# A nanobody against a small cytoplasmic protein

The target is a cytoplasmic protein, or possibly one domain of it. The site in question is built mainly from β-strands, together with neighbouring loops.

Target sequence: MDLDPVVTNPDAYRVIFENDRVRVLEYRDQPGHRTQPHQHPDSVMYTLSSFRRKLGVGGREVEVELQAGEARWLDAQEHYGENIGDSPTHTIFVELKEPAPGAAPGAAPAGGQPLGPSA

The binder is a 118-residue nanobody, starting from this sequence: QVQLVETGGGLVQAGGSLRLSCATSGFTISFLRVGWYRQAPGKERELVASIRFDGRTNYADSVKGRFTISRDNAKNTISLEMNSLKPDDTAVYYCNISLFGWVDFDNWGQGTQVTVSS

In silico complex, binder last:
């Protein structure tokens, strides 16, 4: 029922930042690792390693290969993945919280700390 | 077994209308971007329209205002309503799904022929 990556795959995903607009996840695995099915909201993925993966979605599988340093938009989607390469997967996901306003004006959150350097 | 089956093509006069349907089986399209593509003889396959799980749509400039994509997740179907058809719309039409919005699956169906006579 709960398809949150940090619930379904706690050994691979961890939260490294969160506010009322975004949640940033760090994902790490080793060759051969296969995730449980999970769902991301609309997000930006940034690769920190080069990897080759098999992705399962909608009952179909596809292989993808990405290089370190790539940024990709991800439509909100349920999927599972398997590291089929010979190197670790290391990626960052910036998950967007809905509803997103248009261009972010840099306004401070109500009742909280201002965004950016403040502490 | 995972399948995509396109239907609804045919021969139609310019200015006419057709409704294409894509039946999907062996998988669920509920959280996927799905799209219609077309390929005319001697040309590359091109995206015509896509629709996200949340209903947001995108259309090629050449079909905006004339074509409407829709989806029925409960029936695992995608439709393309085509109005004001032109001879340049003649092509084989295919449906497919897209992982994350940018990885097209390379297991295409047979397609359905649309022929628009002048």
């Amino acid at each position: 029922m709960d398809l949150d990556p940090v619930v379904t795959n706690p050994d691979a995903y961890r939260v490294i930042f969160e506010n009322d607009r975004v949640r940033v996840l760090e994902y790490r695995d080793q060759p051969g690792h296969r995730t449980q099915p999970h769902q991301h909201p609309d997000s930006v993925m940034y690769t920190l390693s080069s990897f080759r993966r098999k992705l399962g979605v909608g009952g179909r599988e596809v292989e993808v290969e990405l290089q370190a340093g790539e940024a990709r938009w991800l439509d909100a989607q349920e999927h599972y993945g398997e590291n089929i390469g010979d190197s670790p997967t290391h990626t960052i996901f910036v998950e967007l919280k809905e509803p997103a306003p248009g261009a972010a004006p840099g306004a401070a959150p109500a009742g909280g700390q201002p965004l950016g350097p403040s502490a | 077994q995972v399948q995509l089956v396109e239907t609804g093509g045919g021969l139609v006069q310019a200015g006419g209308s057709l409704r294409l349907s894509c039946a999907t089986s062996g998988f669920t399209i509920s959280f996927l971007r799905v799209g219609w593509y077309r390929q005319a003889p001697g040309k590359e396959r091109e995206l015509v329209a896509s629709i996200r799980f949340d209903g947001r749509t995108n259309y090629a400039d050449s079909v905006k205002g004339r074509f409407t994509i829709s989806r029925d997740n409960a029936k695992n179907t995608i439709s393309l309503e085509m109005n004001s058809l032109k001879p340049d719309d003649t092509a084989v039409y295919y449906c497919n799904i897209s992982l994350f919005g940018w990885v097209d699956f390379d297991n295409w169906g047979q397609g359905t022929q649309v022929t628009v006579s002048s």

Residues are numbered sequentially along each chain, not by an antibody scheme. All structures and outcomes here are computed, and none is measured. Each step is made on the working design, the best so far, and compared with it.

## The binder's CDR loops

Step 1 combines F27M in CDR1 with F100K in CDR3. The starting design has no reliable pose, so neither phenylalanine has contacts to report. The pair is predicted to favor binding and becomes the working design. M27 lies against the target's V57, G58 and R60. K100 rests on the target's W73, and its backbone hydrogen-bonds to D75 and Q77, including a main-chain pairing with D75. Both loops now have a foothold, but we cannot credit either substitution alone.

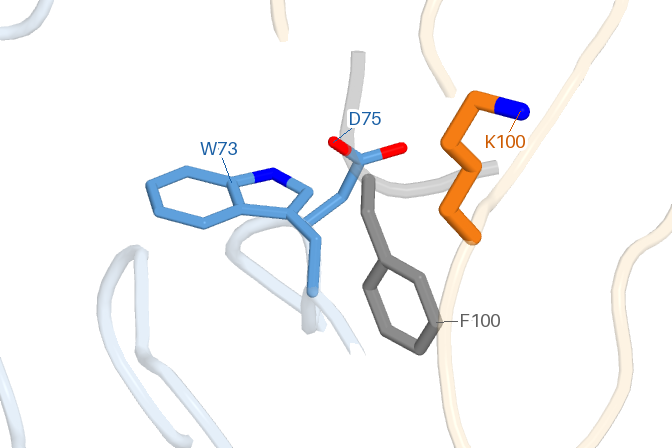
F100K beside the target's W73 and D75, with the old side chain in gray, the new one in orange and target residues in blue. The close-ups each come from a single predicted structure, whose polar contacts are dashed; the text follows the consensus of the predictions, so the two can differ.

Step 2 is D54Y in CDR2, where the aspartate has no steady contact with the target. The variant's affinity is estimated to be close to that of the working design, so D54 stays. The tyrosine hydrogen-bonds to the backbone of the target's H40 and touches A76. These contacts may be too peripheral to matter.

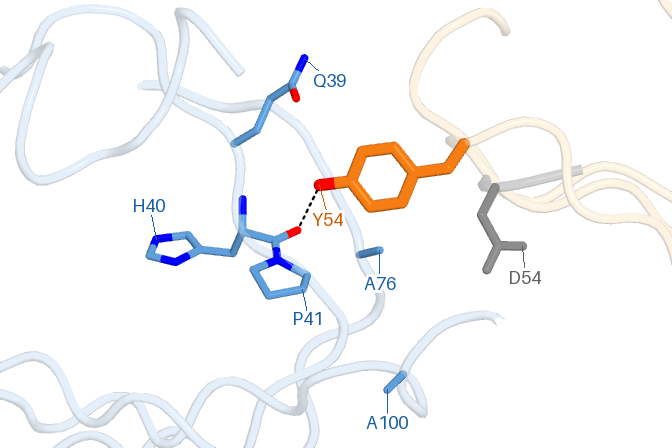
D54Y near the target's H40 and A76.

Step 3 pairs R56V in CDR2 with W102V in CDR3. R56 only grazes the target's P99 and P101. W102 sits among the target's M45, F51, R53, L55, T89, T91 and F93, with a backbone hydrogen bond to R72. The pair makes predicted binding much weaker and is discarded. The variant has no dependable pose. I suspect the tryptophan, since valine could fill little of that largely hydrophobic pocket, but the substitutions are not separated.

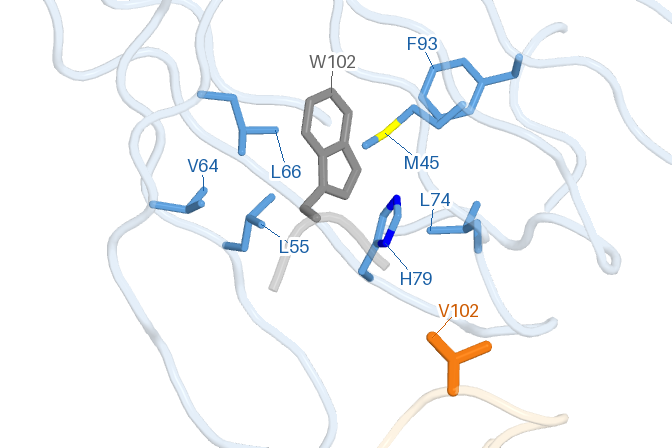
W102V among the target's M45, L55 and F93.

Step 4 is K100R, replacing the lysine that lies on the target's W73 and bonds through its backbone to D75 and Q77. Introducing it leaves predicted affinity about the same, and K100 is retained. Arginine preserves those interactions and adds contact with the target's D75. The hydrogen bonds use the binder's main chain, which probably explains why either long, basic side chain serves.

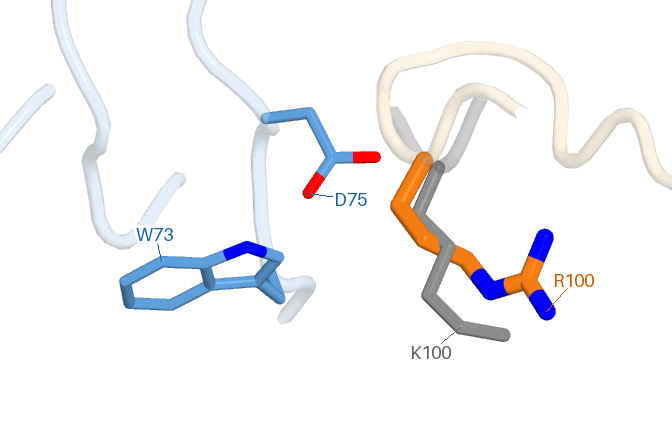
K100R beside the target's W73 and D75.

## Around the target's W73 to E78 stretch

Step 5 is F31A in CDR1, removing a ring that leans on the target's E78. Of the working design and the variant, the better predicted binder is the variant, so A31 is carried forward. Alanine makes no steady target contact, and the binder's M27 loses touch with the target's G58. The contacts do not explain the gain, though a greasy ring beside a carboxylate may have been worth little.

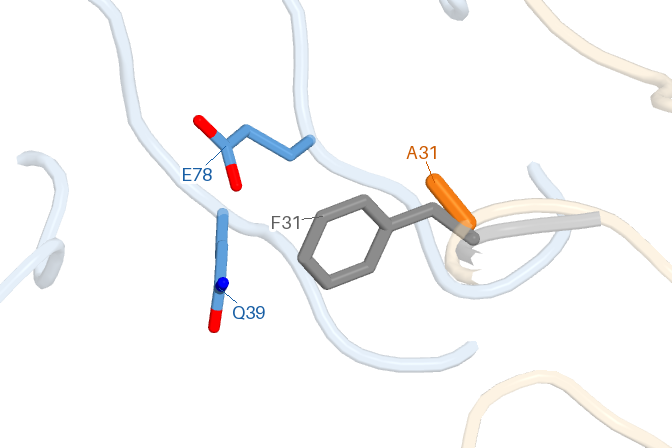
F31A near the target's Q39 and E78.

Step 6 is G101E in CDR3, where the glycine forms a main-chain hydrogen bond with the target's W73. Applied to the working design, it is predicted to disfavor binding strongly, and G101 stays. No convincing pose remains. Where backbones approach this closely there is probably little room for a side chain, and a charge near the target's D75 could add to the cost.

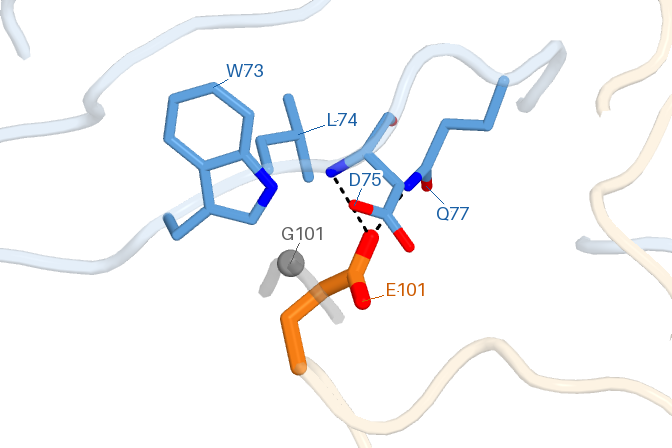
G101E beside the target's W73, L74, D75 and Q77.

Step 7 is F53Y in CDR2, where the ring contacts the target's Q39, A76 and Q77. The variant's affinity is estimated to be lower than the working design's, so F53 is kept. Tyrosine still meets the target's Q39 and A76 but loses Q77. Its hydroxyl finds no hydrogen-bond partner on the target and may displace the ring.

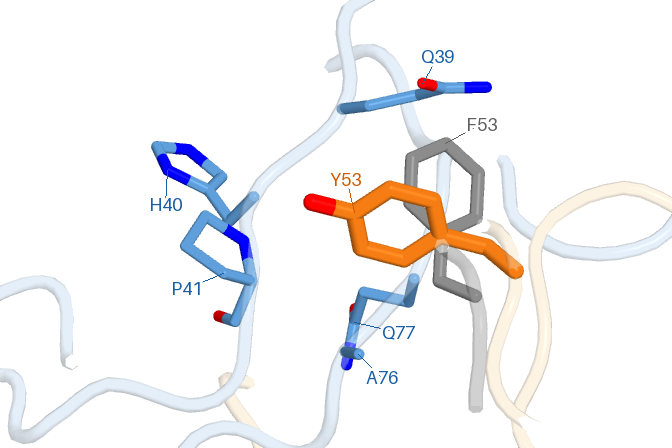
F53Y among the target's Q39, A76 and Q77.

Step 8 is L99F in CDR3, where leucine touches the target's V57 and Q77. It makes modelled binding essentially no different, and L99 remains. Phenylalanine keeps those contacts and reaches the target's L55. The binder's R56 and D104 gain salt bridges to the target's D42 and R72, respectively, and binder D54 meets target A76. However, the binder's K100 and G101 lose their contact and main-chain bond, respectively, with the target's W73, and K100 loses a hydrogen bond to D75. The larger ring seems to shift the loop, with gains and losses cancelling.

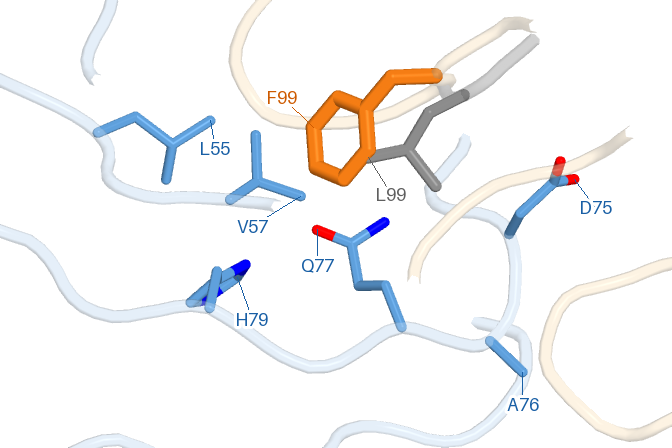
L99F among the target's L55, V57 and Q77.

Step 9 combines R52L in CDR2 with G101E. R52 forms a salt bridge with the target's D42, while G101 pairs with the backbone of the target's W73. Introducing both sharply lowers predicted affinity, and neither is kept. The pose becomes uncertain. Because G101E does this alone, we learn little about R52.

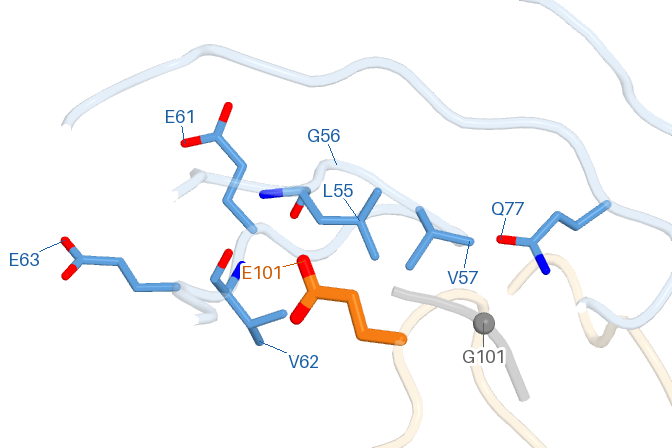
G101E near the target's L55, V57, V62 and Q77.

## Along the target's L55 to V64 stretch

Step 10 joins M27F, which restores the starting residue, with V103I in CDR3. M27 touches the target's V57 and R60, and V103 its L55, V62 and V64. The working design is predicted to bind better than this variant and stands. F27 trades the target's V57 for G58, and I103 loses L55. The binder's K100 gains the target's D75, but W102 loses contact with the target's T89 and T91. Extra bulk may unseat CDR3, though either substitution could be responsible.

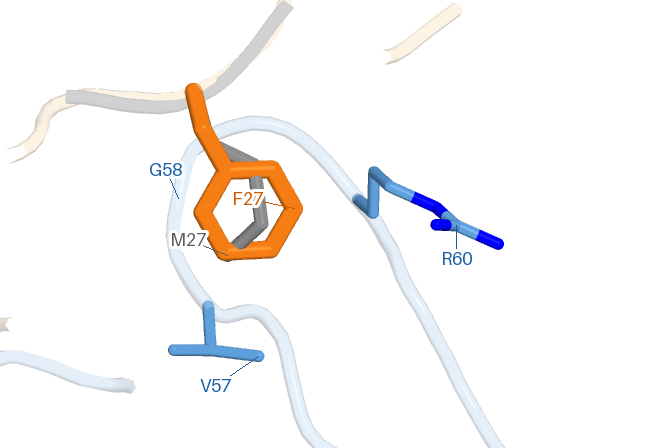
M27F beside the target's V57, G58 and R60.

Step 11 is F105G in CDR3, removing a ring that covers the target's V57 and V62. It is predicted to disfavor binding heavily, so F105 stays. The variant cannot be placed with confidence. Glycine probably leaves those valines uncovered while also loosening the loop.

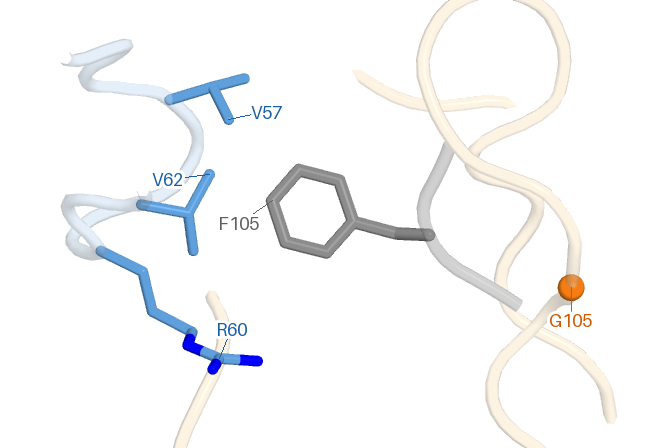
F105G beside the target's V57, R60 and V62.

Step 12 is T28Q in CDR1. The threonine lies against the target's G58 and shares a main-chain hydrogen bond with it. The variant's affinity is estimated to be higher than the working design's, and Q28 is adopted. Glutamine makes the same contacts, so they offer no explanation. Losing the β-branch might let the backbone settle more comfortably.

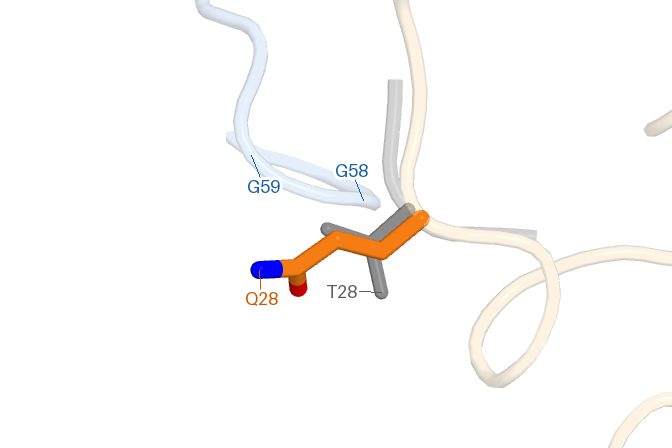
T28Q beside the target's G58 and G59.

Step 13 is L32F in CDR1, where leucine has no consistent target contact. It makes predicted binding stronger and joins the working design. The ring reaches the target's V57 and G58, and the binder's framework residue V2 now meets the target's R60. A flat aromatic face probably suits this surface, since glycine leaves the backbone accessible beside a hydrophobic valine.

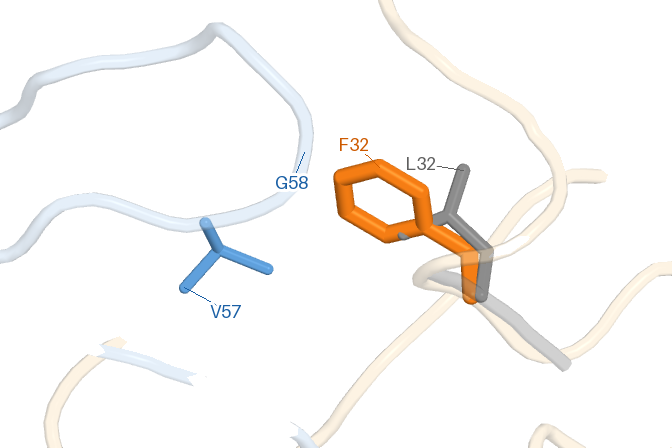
L32F beside the target's V57 and G58.

## The target's acidic loops

Step 14 is R56F in CDR2. In the present working design, the arginine forms a salt bridge with the target's E98. Introducing phenylalanine lowers predicted affinity, so R56 is retained. The ring merely brushes the target's P109, and the binder's L99 loses contact with the target's D75. A charge pair is apparently exchanged for very little packing.

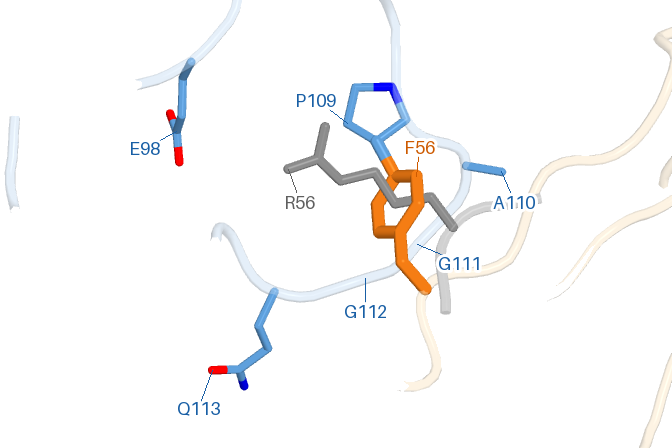
R56F near the target's E98 and P109.

Step 15 combines R33T in CDR1 with G101L. R33 forms a salt bridge with the target's D75, and G101 hydrogen-bonds through its backbone to the target's R72 and W73. Of the two designs, the working design is by far the better predicted binder, and it is kept. T33 scarcely reaches the target's D75, while L101 touches the target's L55 but loses both backbone bonds. The binder's W102 picks up the target's V64 and L74, and binder K100 meets target D75, but binder D104 loses its salt bridge to target R72. This fits a side chain at 101 prying the backbones apart, although R33T may contribute.

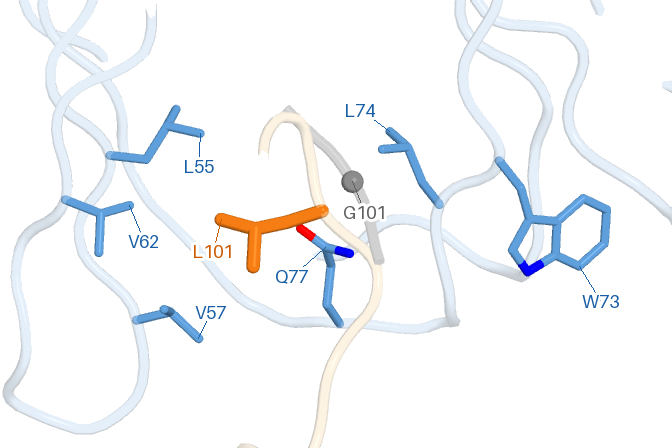
G101L among the target's L55, W73 and L74.

Step 16 is R33Q alone, again replacing the arginine paired with the target's D75. It is predicted to be roughly binding-neutral, and R33 stays. Glutamine has no steady target contact. The binder's L99 also loses the target's D75, and binder D54 comes close to the like-charged target E98. The salt bridge therefore appears dispensable.

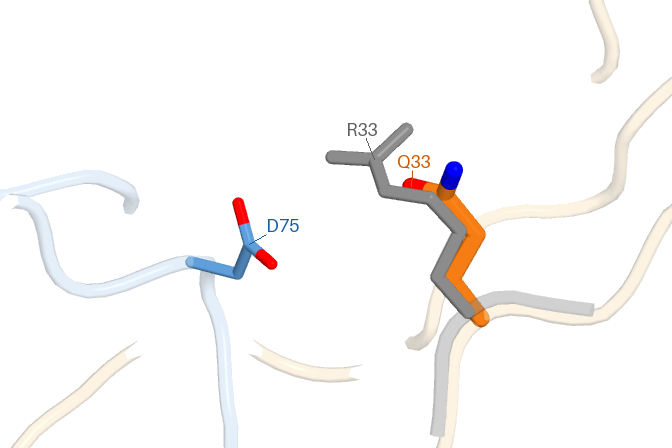
R33Q near the target's D75.

Step 17 is R33G, removing the side chain that bridges to the target's D75. The variant's affinity is estimated to be far below the working design's, and it is set aside. No reliable pose emerges. Since glutamine is tolerated, the lost charge is unlikely to be the whole reason. More probably, glycine leaves the end of CDR1 too flexible or poorly supported.

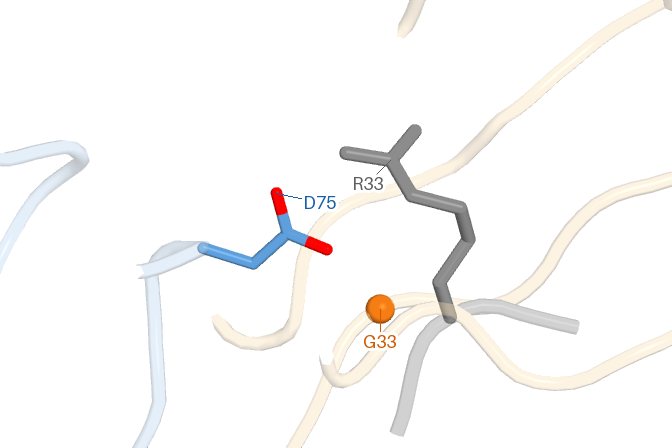
R33G near the target's D75.

## The whole interface

The best design overall carries F27M, T28Q, F31A, L32F and F100K. It has a confidently modelled interface and is predicted to bind far better than the start.

Final sequence: QVQLVETGGGLVQAGGSLRLSCATSGMQISAFRVGWYRQAPGKERELVASIRFDGRTNYADSVKGRFTISRDNAKNTISLEMNSLKPDDTAVYYCNISLKGWVDFDNWGQGTQVTVSS

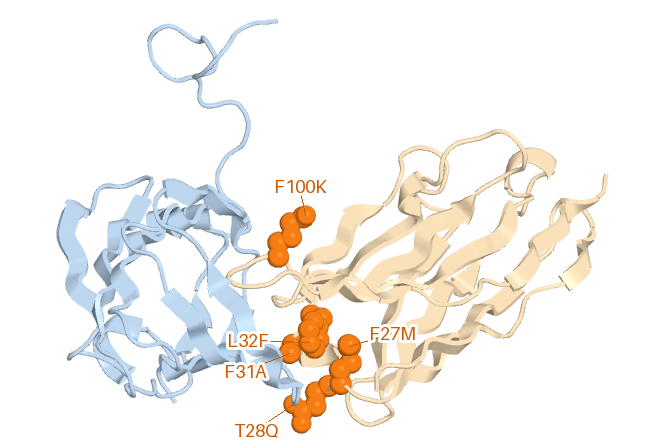
The final complex, with the target in pale blue, the binder in pale orange and side chains that differ from the start as orange spheres.

The predictions favor a CDR3 that lays its backbone along the target's R72 to Q77 stretch. That calls for glycine at binder position 101, while lysine or arginine suits 100 and leucine or phenylalanine suits 99. The binder's W102 fills the pocket around the target's M45, F51, L55 and F93, though it is never tested alone. Binder V103 and F105 cover the hydrophobic patch formed by the target's L55, V57, V62 and V64, and binder D104 pairs with target R72.

In CDR1, the predictions favor glutamine at 28 and phenylalanine at 32 against the target's V57 and G58 region, alanine over phenylalanine at 31, and arginine or glutamine at 33. In CDR2, they favor phenylalanine over tyrosine at 53 and arginine at 56, which joins the binder's R52 in facing the target's acidic E98. The changes to avoid are a side chain at binder position 101, glycine at 33 or 105, phenylalanine at 56 and, probably, a small residue at 102.